# Reading a Three-Helix Minibinder Against a Polyprenyl Synthetase

The target is a bacterial polyprenyl synthetase, though the sequence may cover only one domain of it. Enzymes of this family build long isoprenoid chains from five-carbon units.

Target sequence: MAAGVTEPRLLDRFNEAFRLTGIAFQIQDDILNLIGETELYGKEALGDLLEGKRTVMMIHLFRGASEAVRRRMHAINARPRTAKTDAMAQEMLRAMQRAGSIDYAIGLADRLANEGVRRFEADLRFIPETPGKAVLRQVSNYVTTRAL

Starting binder, 84 residues: PNMASVMRFFLVIAIDPDNTTKEEKEELLEQLKEAYAKIKEQYEFYKENFDGEPDSKLGKFFKNMLEFLPQMIEVMKKLIEAED

Computed backbone of the complex, before any changes:
Amino acid sequence: MAAGVTEPRLLDRFNEAFRLTGIAFQIQDDILNLIGETELYGKEALGDLLEGKRTVMMIHLFRGASEAVRRRMHAINARPRTAKTDAMAQEMLRAMQRAGSIDYAIGLADRLANEGVRRFEADLRFIPETPGKAVLRQVSNYVTTRAL
Amino acid sequence: PNMASVMRFFLVIAIDPDNTTKEEKEELLEQLKEAYAKIKEQYEFYKENFDGEPDSKLGKFFKNMLEFLPQMIEVMKKLIEAED
């Protein structure tokens, strides 16, 4: 009991639970940035692709793509940023869509969020239940586990 | 959208609401409202420009976020009211 409430051990448990949910929310941001607004925001929605950001979707694409597609994606990524075009970014987006990389990222974010919530509840039960804690647990489970 | 930053801040406040000021809670409430409005726009864009199926995995992703964010907004409103 007393060892479970020491500041260093409690902080480690908080950090682990938050780390997994934080990764899940970062994946959600990467999905929203990729899907959003090629029409509404212009180049900002494609900025991650043009910069070669190693999102979960990009990693999944390179691991699962055919050799021809992988060579093409590498050729695009090897260009300096100034030589990458919006058409190249759209080509990468379509390749990700065909590879199921977005669906994979959604599933991974869901699994990581569920694991983070599970660790949060298992490791943090010594902290009193507040209205915010109870609602956050419920909403996080709802967002990440419900395949509605 | 900056959902990772917004949700991390919400988690900290939800677990220990005395660790933040009323002004910080009000700032997060506005960020949640902005995120909700933004994700609604992204969902409309998805439906119009990706032949978006509401029952696809991505369609459900949007719908889950659009259901979840109003609940977060209500939690923040209640926490701010309690600061009197």

Every structure and every verdict below is a computational model's view of the interface; nothing here was measured in a lab.

## The site

The binder docks on a mostly helical surface of the target. One side is lined by the target's F14, F18, F25, L32 and I35, and another by its L93, I102 and I106. Beyond these lies a stretch from P131 to R146 that includes V135, L136, V139 and Y142. Polar groups are scattered among the greasy ones, notably Q28, D29 and Q138. The binder answers with three helices: helix 1 near the target's F18, F25 and D29, helix 2 near L32 and G36, and helix 3 running the length of the site.

Each candidate below is compared with the reference, meaning the best design so far. The reference changes only when a candidate is predicted to beat it.

## Helix 3, from I35 to Y142

Q: How does F62A rate as a modification to the binder's binding?

A: Very harmful, most likely. F62 is on helix 3, where its ring rests against the target's L32 and I35. With A62, the model no longer places this part of the interface with confidence. Alanine is probably too small to fill the space the ring occupied between two nonpolar target residues. The reference stays as it was.

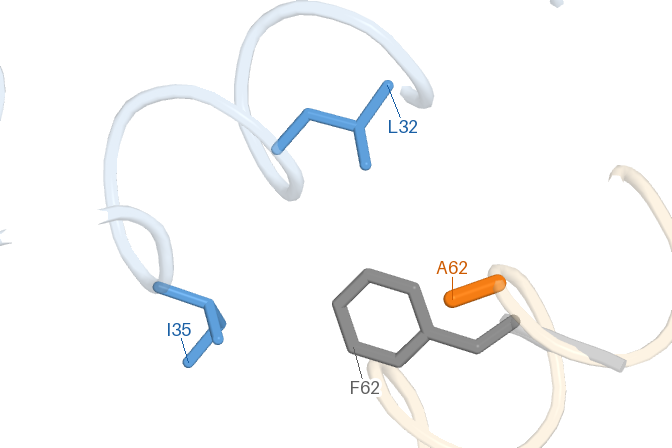
F62A laid onto the earlier design's pose, with the old side chain in gray, the new one in orange, and the target's L32 and I35 in blue. These views use one predicted model apiece and draw its polar contacts as dashes; the description keeps to bonds found in a majority of the models.

Q: Is binding gained or reduced with M65Y?

A: Gained, by prediction. M65, one turn further along helix 3, touches the target's L32. Y65 keeps that contact, lies against the target's Q28 and hydrogen-bonds to it. Nearby, the binder's Q71 also picks up the target's Y142. Tyrosine likely suits this spot because it offers both an aromatic ring and a polar group, where methionine offers only a greasy chain. M65Y is carried into the reference.

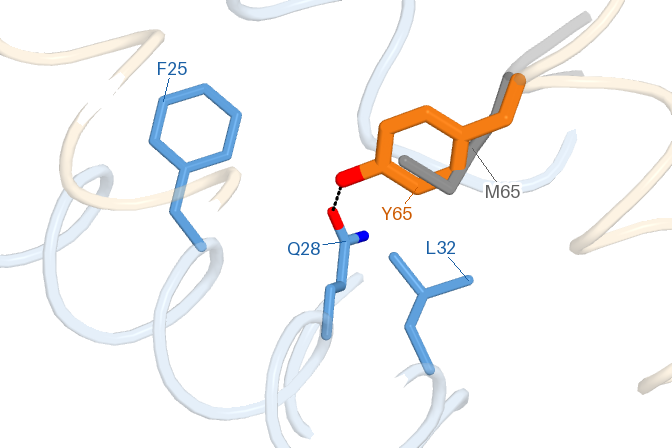
M65Y beside the target's F25, Q28 and L32.

Q: Is the binder a worse one after Q71T than the reference is?

A: No, it is expected to bind about the same. Q71, near the far end of helix 3, hydrogen-bonds to the target's Q138 and Y142 and rests on Y142. T71 makes no lasting contact with the target. Elsewhere, the binder's N64 gains the target's R146 while its Q42 loses G36. Since so little changes overall, the glutamine's polar contacts may be worth little here. The reference keeps Q71.

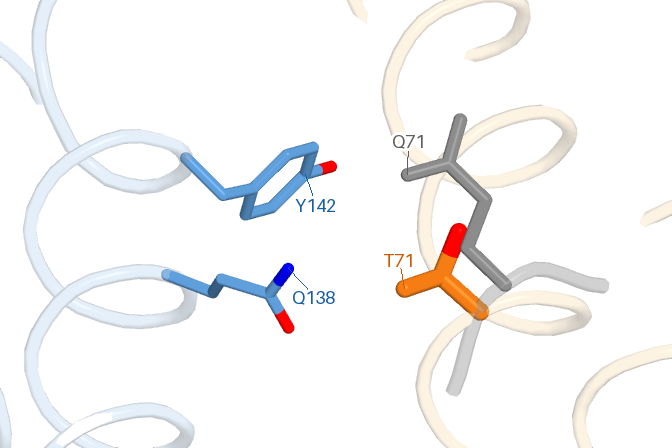
Q71T beside the target's Q138 and Y142.

## Helix 1 at G132, and helix 3 at I35

Q: Does A14V hurt the binder's binding?

A: Yes, it is predicted to hurt. A14 is near the end of helix 1 and only grazes the target's G132. V14 presses on that glycine more firmly, but the whole pose shifts. At the binder's other end, P1 leaves the target's L32, M3 moves onto L32 and D29, and A4 loses its backbone hydrogen bond to D29. The binder's F50 also lets go of the target's Q97. The extra bulk may be pushing helix 1 out of its seat. A14 stays.

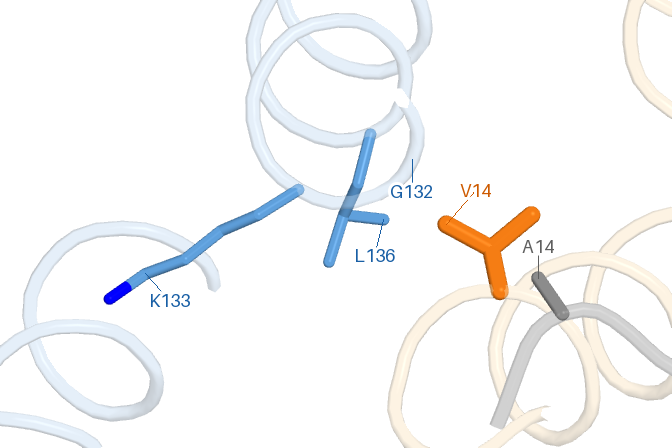
A14V beside the target's G132, K133 and L136.

Q: True or false: relative to the reference, L58F would favor binding to the target?

A: False; it would likely disfavor binding. L58, on helix 3, reaches the target's I35, I102 and I106. F58 keeps the first two, gives up I106, and adds I31 and L34. The pose shifts, with the same exchange among the binder's P1, M3 and A4 as with A14V, and Q42 loses the target's G36. The new contacts are nonpolar too, so the likeliest problem is size: a ring where a leucine fitted. The reference is unchanged.

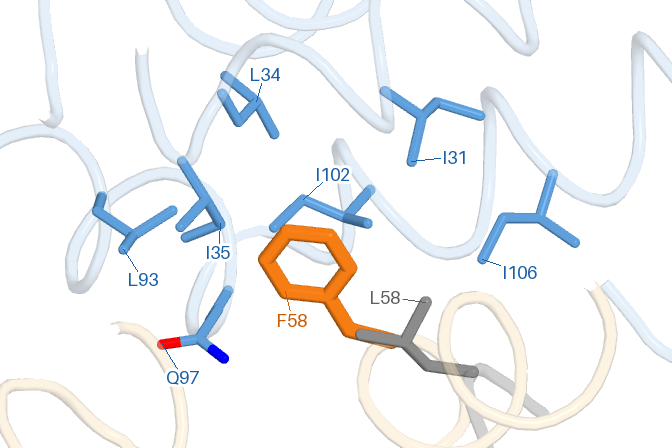
L58F among the target's I31, L34, I35, L93, Q97, I102 and I106.

Q: Does L58W compromise binding?

A: Yes, binding is probably compromised. At the same helix 3 position, W58 holds the target's I35 and I102, loses I106, and extends to L93 and Q97. The binder's F50 gives up I35, and once more P1 and A4 lose their contacts with the target's L32 and D29. Tryptophan is larger still than phenylalanine, so crowding is again a reasonable inference. L58 remains in the reference.

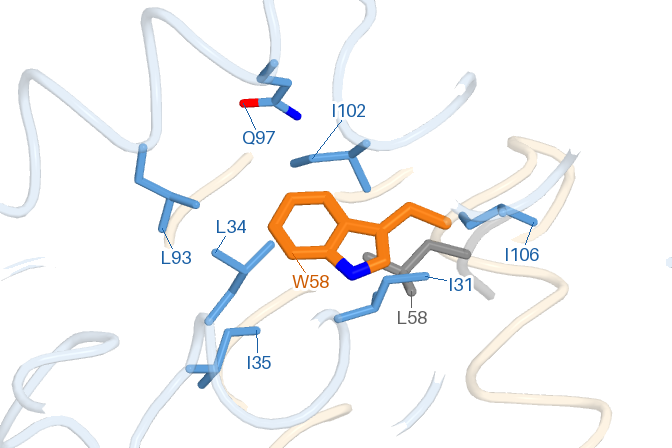
L58W among the target's I31, L34, I35, L93, Q97, I102 and I106.

## Helix 2 and the start of helix 1

Q: How does Q42V + F68M rate as a modification to the binder's binding?

A: Harmful, most likely. Q42, on helix 2, uses its side chain to hydrogen-bond to the backbone of the target's L32. V42 cannot do that, since its side chain is purely hydrocarbon, and it settles against I35 and G36 instead. On helix 3, F68 touches the target's V139 and Y142, while M68 keeps only Y142. The two substitutions came together, so the loss can't be assigned to either. Neither is kept.

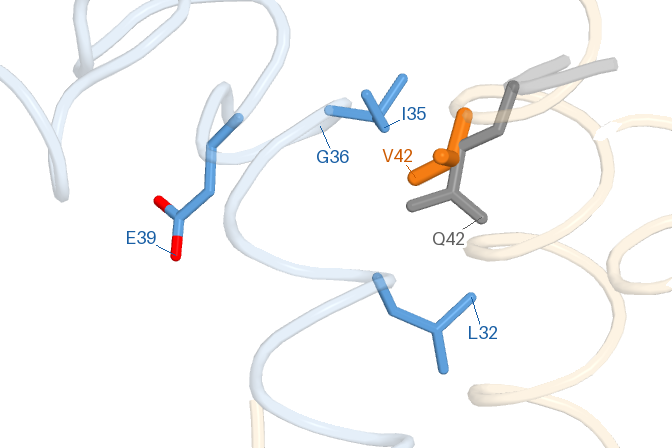
Q42V beside the target's L32, I35, G36 and E39.

Q: Is binding gained or reduced with M7I?

A: Reduced, and by a large margin, according to the model. M7 sits mid-helix 1 and spans the target's F25 and V139. I7 still meets F25 but no longer V139. The pose shifts, and P1 and A4 of the binder lose their holds on the target's L32 and D29. Isoleucine's shorter, branched side chain probably can't cover both target residues as methionine does. M7 stays in the reference.

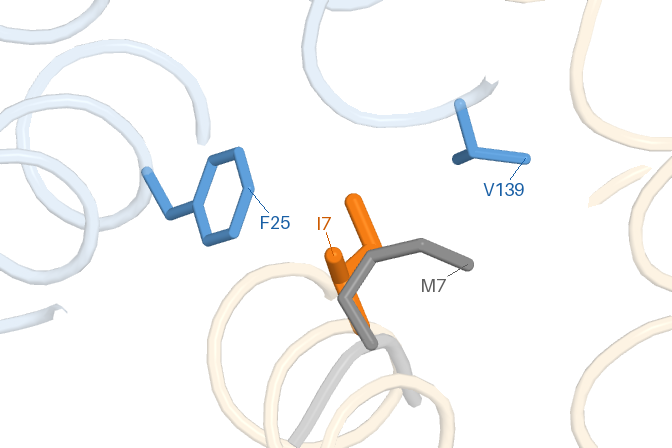
M7I beside the target's F25 and V139.

Q: Is the binder a worse one after P1M than the reference is?

A: Yes, it is predicted to bind worse. P1 is the binder's first residue, in the loop before helix 1, and rests on the target's L32. M1 makes a backbone hydrogen bond to the target's N33 instead, while the binder's M3 takes up the contact with L32. Far away on helix 3, Q71 loses its hydrogen bond to the target's Q138 and M72 loses V139. These contacts don't show how the first residue would cause the distant losses. P1 is retained.

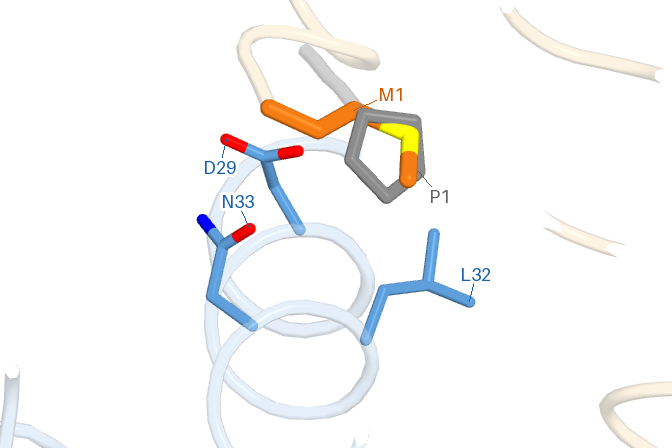
P1M beside the target's D29, L32 and N33.

## Helix 3 again, at positions 58 and 65

Q: Does L58T hurt the binder's binding?

A: Yes, it is predicted to hurt badly. T58 only grazes the target's I35, I102, D103 and I106, where L58 sits firmly against the three isoleucines. The binder's F10 also drops the target's V135, and its first few residues rearrange around L32 and D29. Threonine is smaller and more polar than leucine, so it likely leaves this greasy pocket underfilled. The reference keeps its leucine.

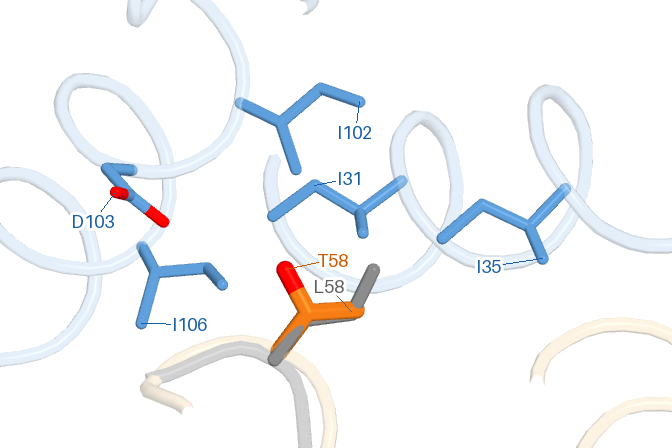
L58T among the target's I31, I35, I102, D103 and I106.

Q: True or false: relative to the reference, Y65A would favor binding to the target?

A: False; it would strongly disfavor binding, by prediction. Y65 hydrogen-bonds to the target's Q28 and lies against Q28 and L32. A65 has no lasting contact with the target, the pose shifts, and the binder's Q71 loses its hold on Q138 and Y142. Alanine has neither the ring nor the polar group, which probably explains much of the drop. Y65 stays.

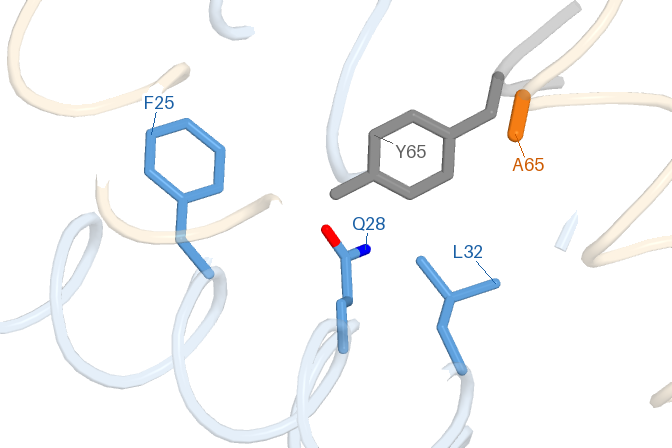
Y65A beside the target's F25, Q28 and L32.

## The loop after helix 1, and helix 3 alongside

Q: Does P17L compromise binding?

A: It doesn't; it is expected to strengthen it. P17 sits in the loop after helix 1 and has no lasting contact with the target. L17 reaches the target's P131 and G132. On helix 3, Y65 trades L32 for F25, and F68 gains F25 and V143, even as Q71 loses its hydrogen bonds to Q138 and Y142. A flexible greasy side chain likely makes use of a nonpolar patch that the proline left open. The reference now carries M65Y and P17L.

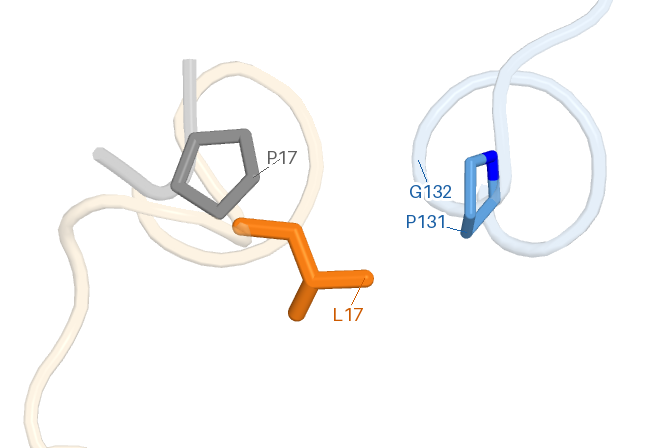
P17L beside the target's P131 and G132.

Q: How does N64R rate as a modification to the binder's binding?

A: Very harmful, most likely. N64, on helix 3, only brushes the target's R146, A147 and L148. R64 forms a salt bridge with the target's D110, which looks attractive on paper, yet the binder's Y65 loses F25. One possible cost is placing a second positive charge near the target's R146, but the contacts don't settle it. N64 is kept.

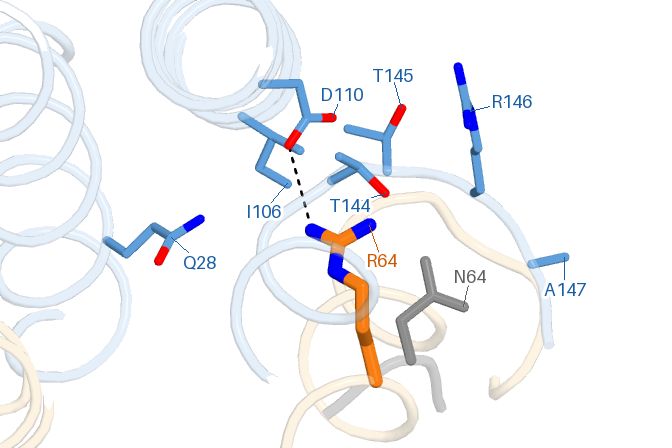
N64R among the target's Q28, I106, D110, T144, T145, R146 and A147.

Q: Is binding gained or reduced with F61W?

A: Reduced, by a large margin in the prediction. F61, on helix 3, is surrounded by the target's Q28, I31, L32 and I106. W61 loses L32 and spreads toward A109 and L148. On helix 2, I39 lets go of the target's L32, and Q42 loses its hydrogen bonds to the backbone of L32 and I35. The larger ring system probably crowds a space that phenylalanine already fills. F61 remains.

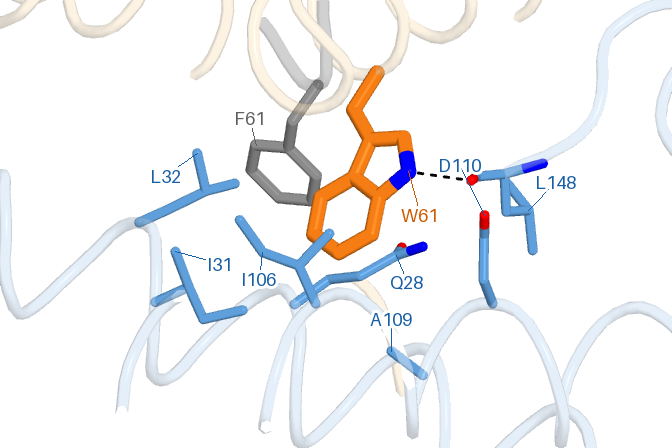
F61W among the target's Q28, I31, L32, I106, A109, D110 and L148.

Q: Is the binder a worse one after D16E than the reference is?

A: Yes, it is predicted to bind far worse. D16, in the loop after helix 1, barely meets the target's A3, and E16 settles on A2. Elsewhere the binder's Y65 and F68 both lose the target's F25, and Q42 loses its hydrogen bond to the backbone of I35. Charge is the same in both side chains and only length differs, so the contacts don't explain so large a drop. The reference keeps D16.

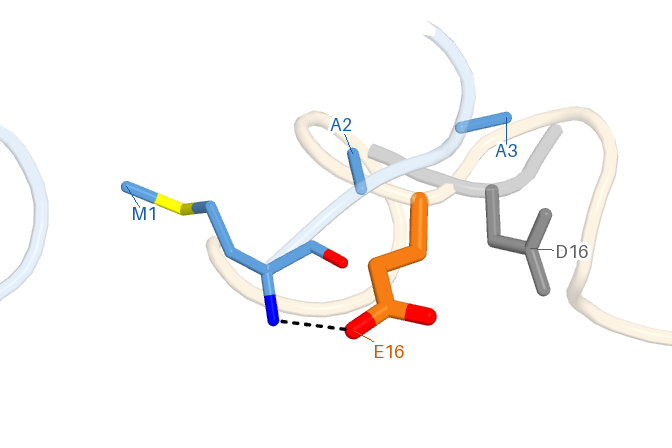
D16E beside the target's M1, A2 and A3.

## Both ends of helix 1, and the far end of helix 3

Q: Does P1K + L11I hurt the binder's binding?

A: Yes, it is predicted to hurt. P1 rests on the target's L32, while K1 has no lasting contact; a charged side chain probably gains little beside a leucine. On helix 1, L11 touches the target's F18 and L136, and I11 keeps both and adds F25. Meanwhile A4 loses its backbone hydrogen bond to D29, and Y65 and F68 lose F25. The pair was never split, so the blame can't be divided. Both substitutions are dropped.

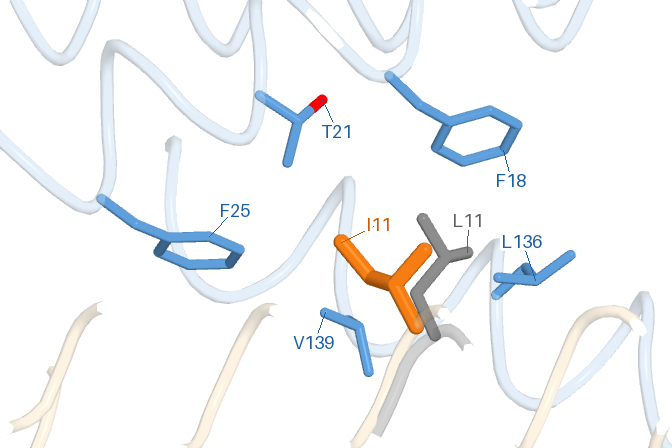
L11I among the target's F18, T21, F25, L136 and V139.

Q: True or false: relative to the reference, I15V + Q71F would favor binding to the target?

A: True, most likely. I15, at the end of helix 1, barely meets the target's A3 and L136, while V15 sits against F14. On helix 3, Q71 touches only the target's Y142, whereas F71 covers Q138, V139 and Y142. The binder's E67 also gains a backbone hydrogen bond to Y142, though A14 loses V135 and F68 loses V143. An aromatic ring plausibly suits the V139 and Y142 surface, but the two substitutions arrived together and neither earns the credit alone. Both join M65Y and P17L in the reference.

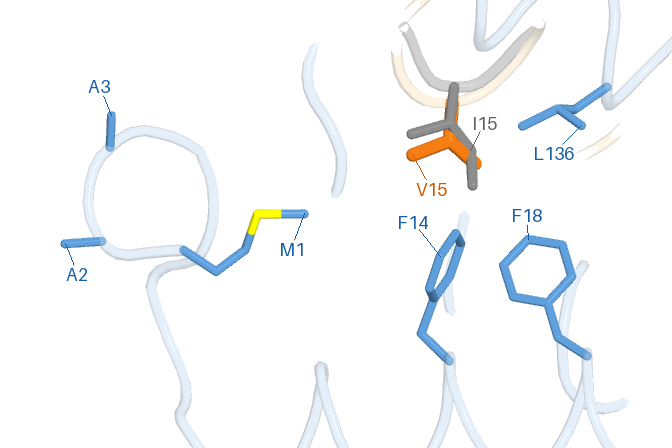
I15V among the target's M1, A2, A3, F14, F18 and L136.

## Helix 3 facing D110 and I102

Q: Does N64R compromise binding, now that it is made on the newer reference?

A: Yes, binding is probably compromised, and severely. As before, N64 only brushes the target's R146, and R64 forms a salt bridge with D110, this time also touching L148. The binder's L58 loses the target's I102. The new charge pair evidently doesn't pay for itself in the model, perhaps because of the positive R146 nearby. N64 stays.

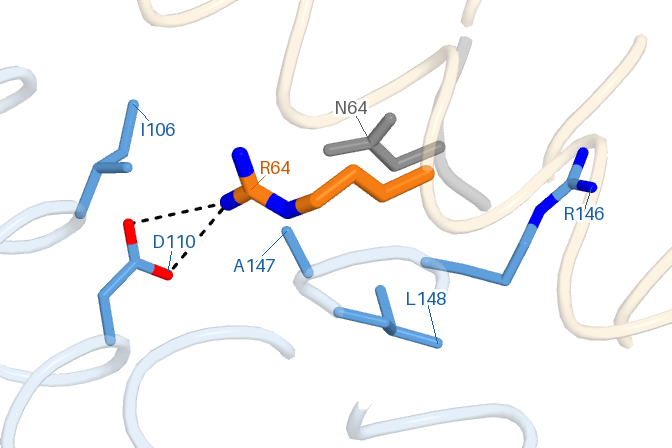
N64R among the target's I106, D110, R146, A147 and L148.

Q: How does L58T + F61W rate as a modification to the binder's binding?

A: Very harmful, most likely. T58 again only skims the target's I35, I102, D103 and I106. W61 this time keeps all of F61's partners, Q28, I31, L32 and I106, and the binder's K57 gains a side-chain hydrogen bond to the backbone of D103. The weakened grip at position 58 is the clearest loss, though this pair can't divide the blame. Each substitution was also predicted to be very harmful alone, on earlier references. Neither is kept.

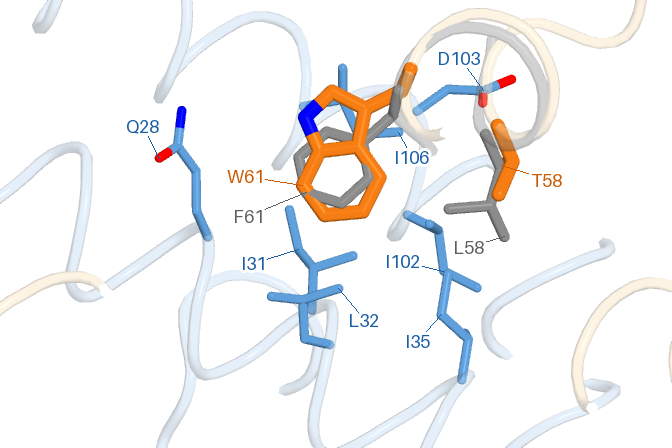
L58T and F61W among the target's Q28, I31, L32, I35, I102, D103 and I106.

## The final design

The best design overall is the starting binder with I15V, P17L, M65Y and Q71F. It is predicted to bind far better than the start, and the model places its interface with confidence.

Final binder: PNMASVMRFFLVIAVDLDNTTKEEKEELLEQLKEAYAKIKEQYEFYKENFDGEPDSKLGKFFKNYLEFLPFMIEVMKKLIEAED

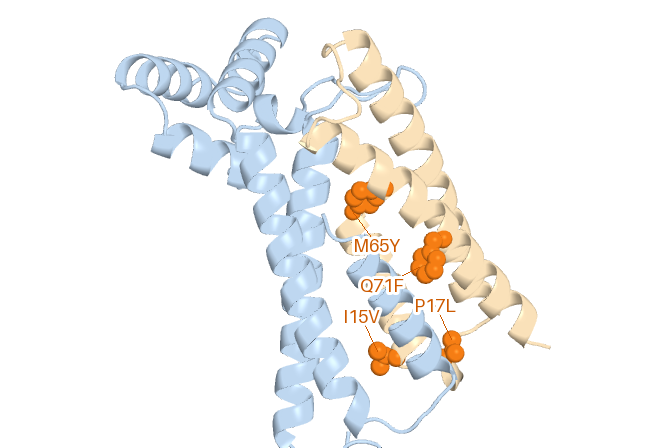
The whole final complex, with the target in pale blue, the binder in pale orange, and the side chains that differ from the start as orange spheres.

## What this target wants from a binder

The predictions favor a greasy core on helix 3, closely matched in size. Position 58 wants leucine against the target's I35, I102 and I106: phenylalanine and tryptophan are predicted to be worse, and threonine much worse. Position 61 wants phenylalanine rather than tryptophan, and position 62 wants phenylalanine rather than alanine, beside L32 and I35.

Position 65 favors tyrosine, which meets the target's Q28 with both ring and hydrogen bond. Methionine is predicted to be weaker there, and alanine far weaker. At position 71, threonine and glutamine come out about equal. Phenylalanine looks promising, but it was tested only alongside I15V.

On helix 1, the predictions favor methionine at position 7, facing F25 and V139, and small alanine at position 14. In the loop that follows, leucine at position 17 is favored for reaching P131 and G132, and aspartate is preferred to glutamate at position 16, for reasons the contacts leave unclear. At position 1, proline beside L32 is preferred to methionine; lysine was tried only with L11I. Glutamine at position 42 has a plausible role in bonding to the target's backbone, but its replacement was tested only together with F68M.

What to avoid, as the predictions have it, is oversized rings in filled pockets, small or polar side chains where the target is greasy, and arginine at position 64. That last one failed in two backgrounds despite its salt bridge with D110, a reminder that a new contact is not necessarily a better interface.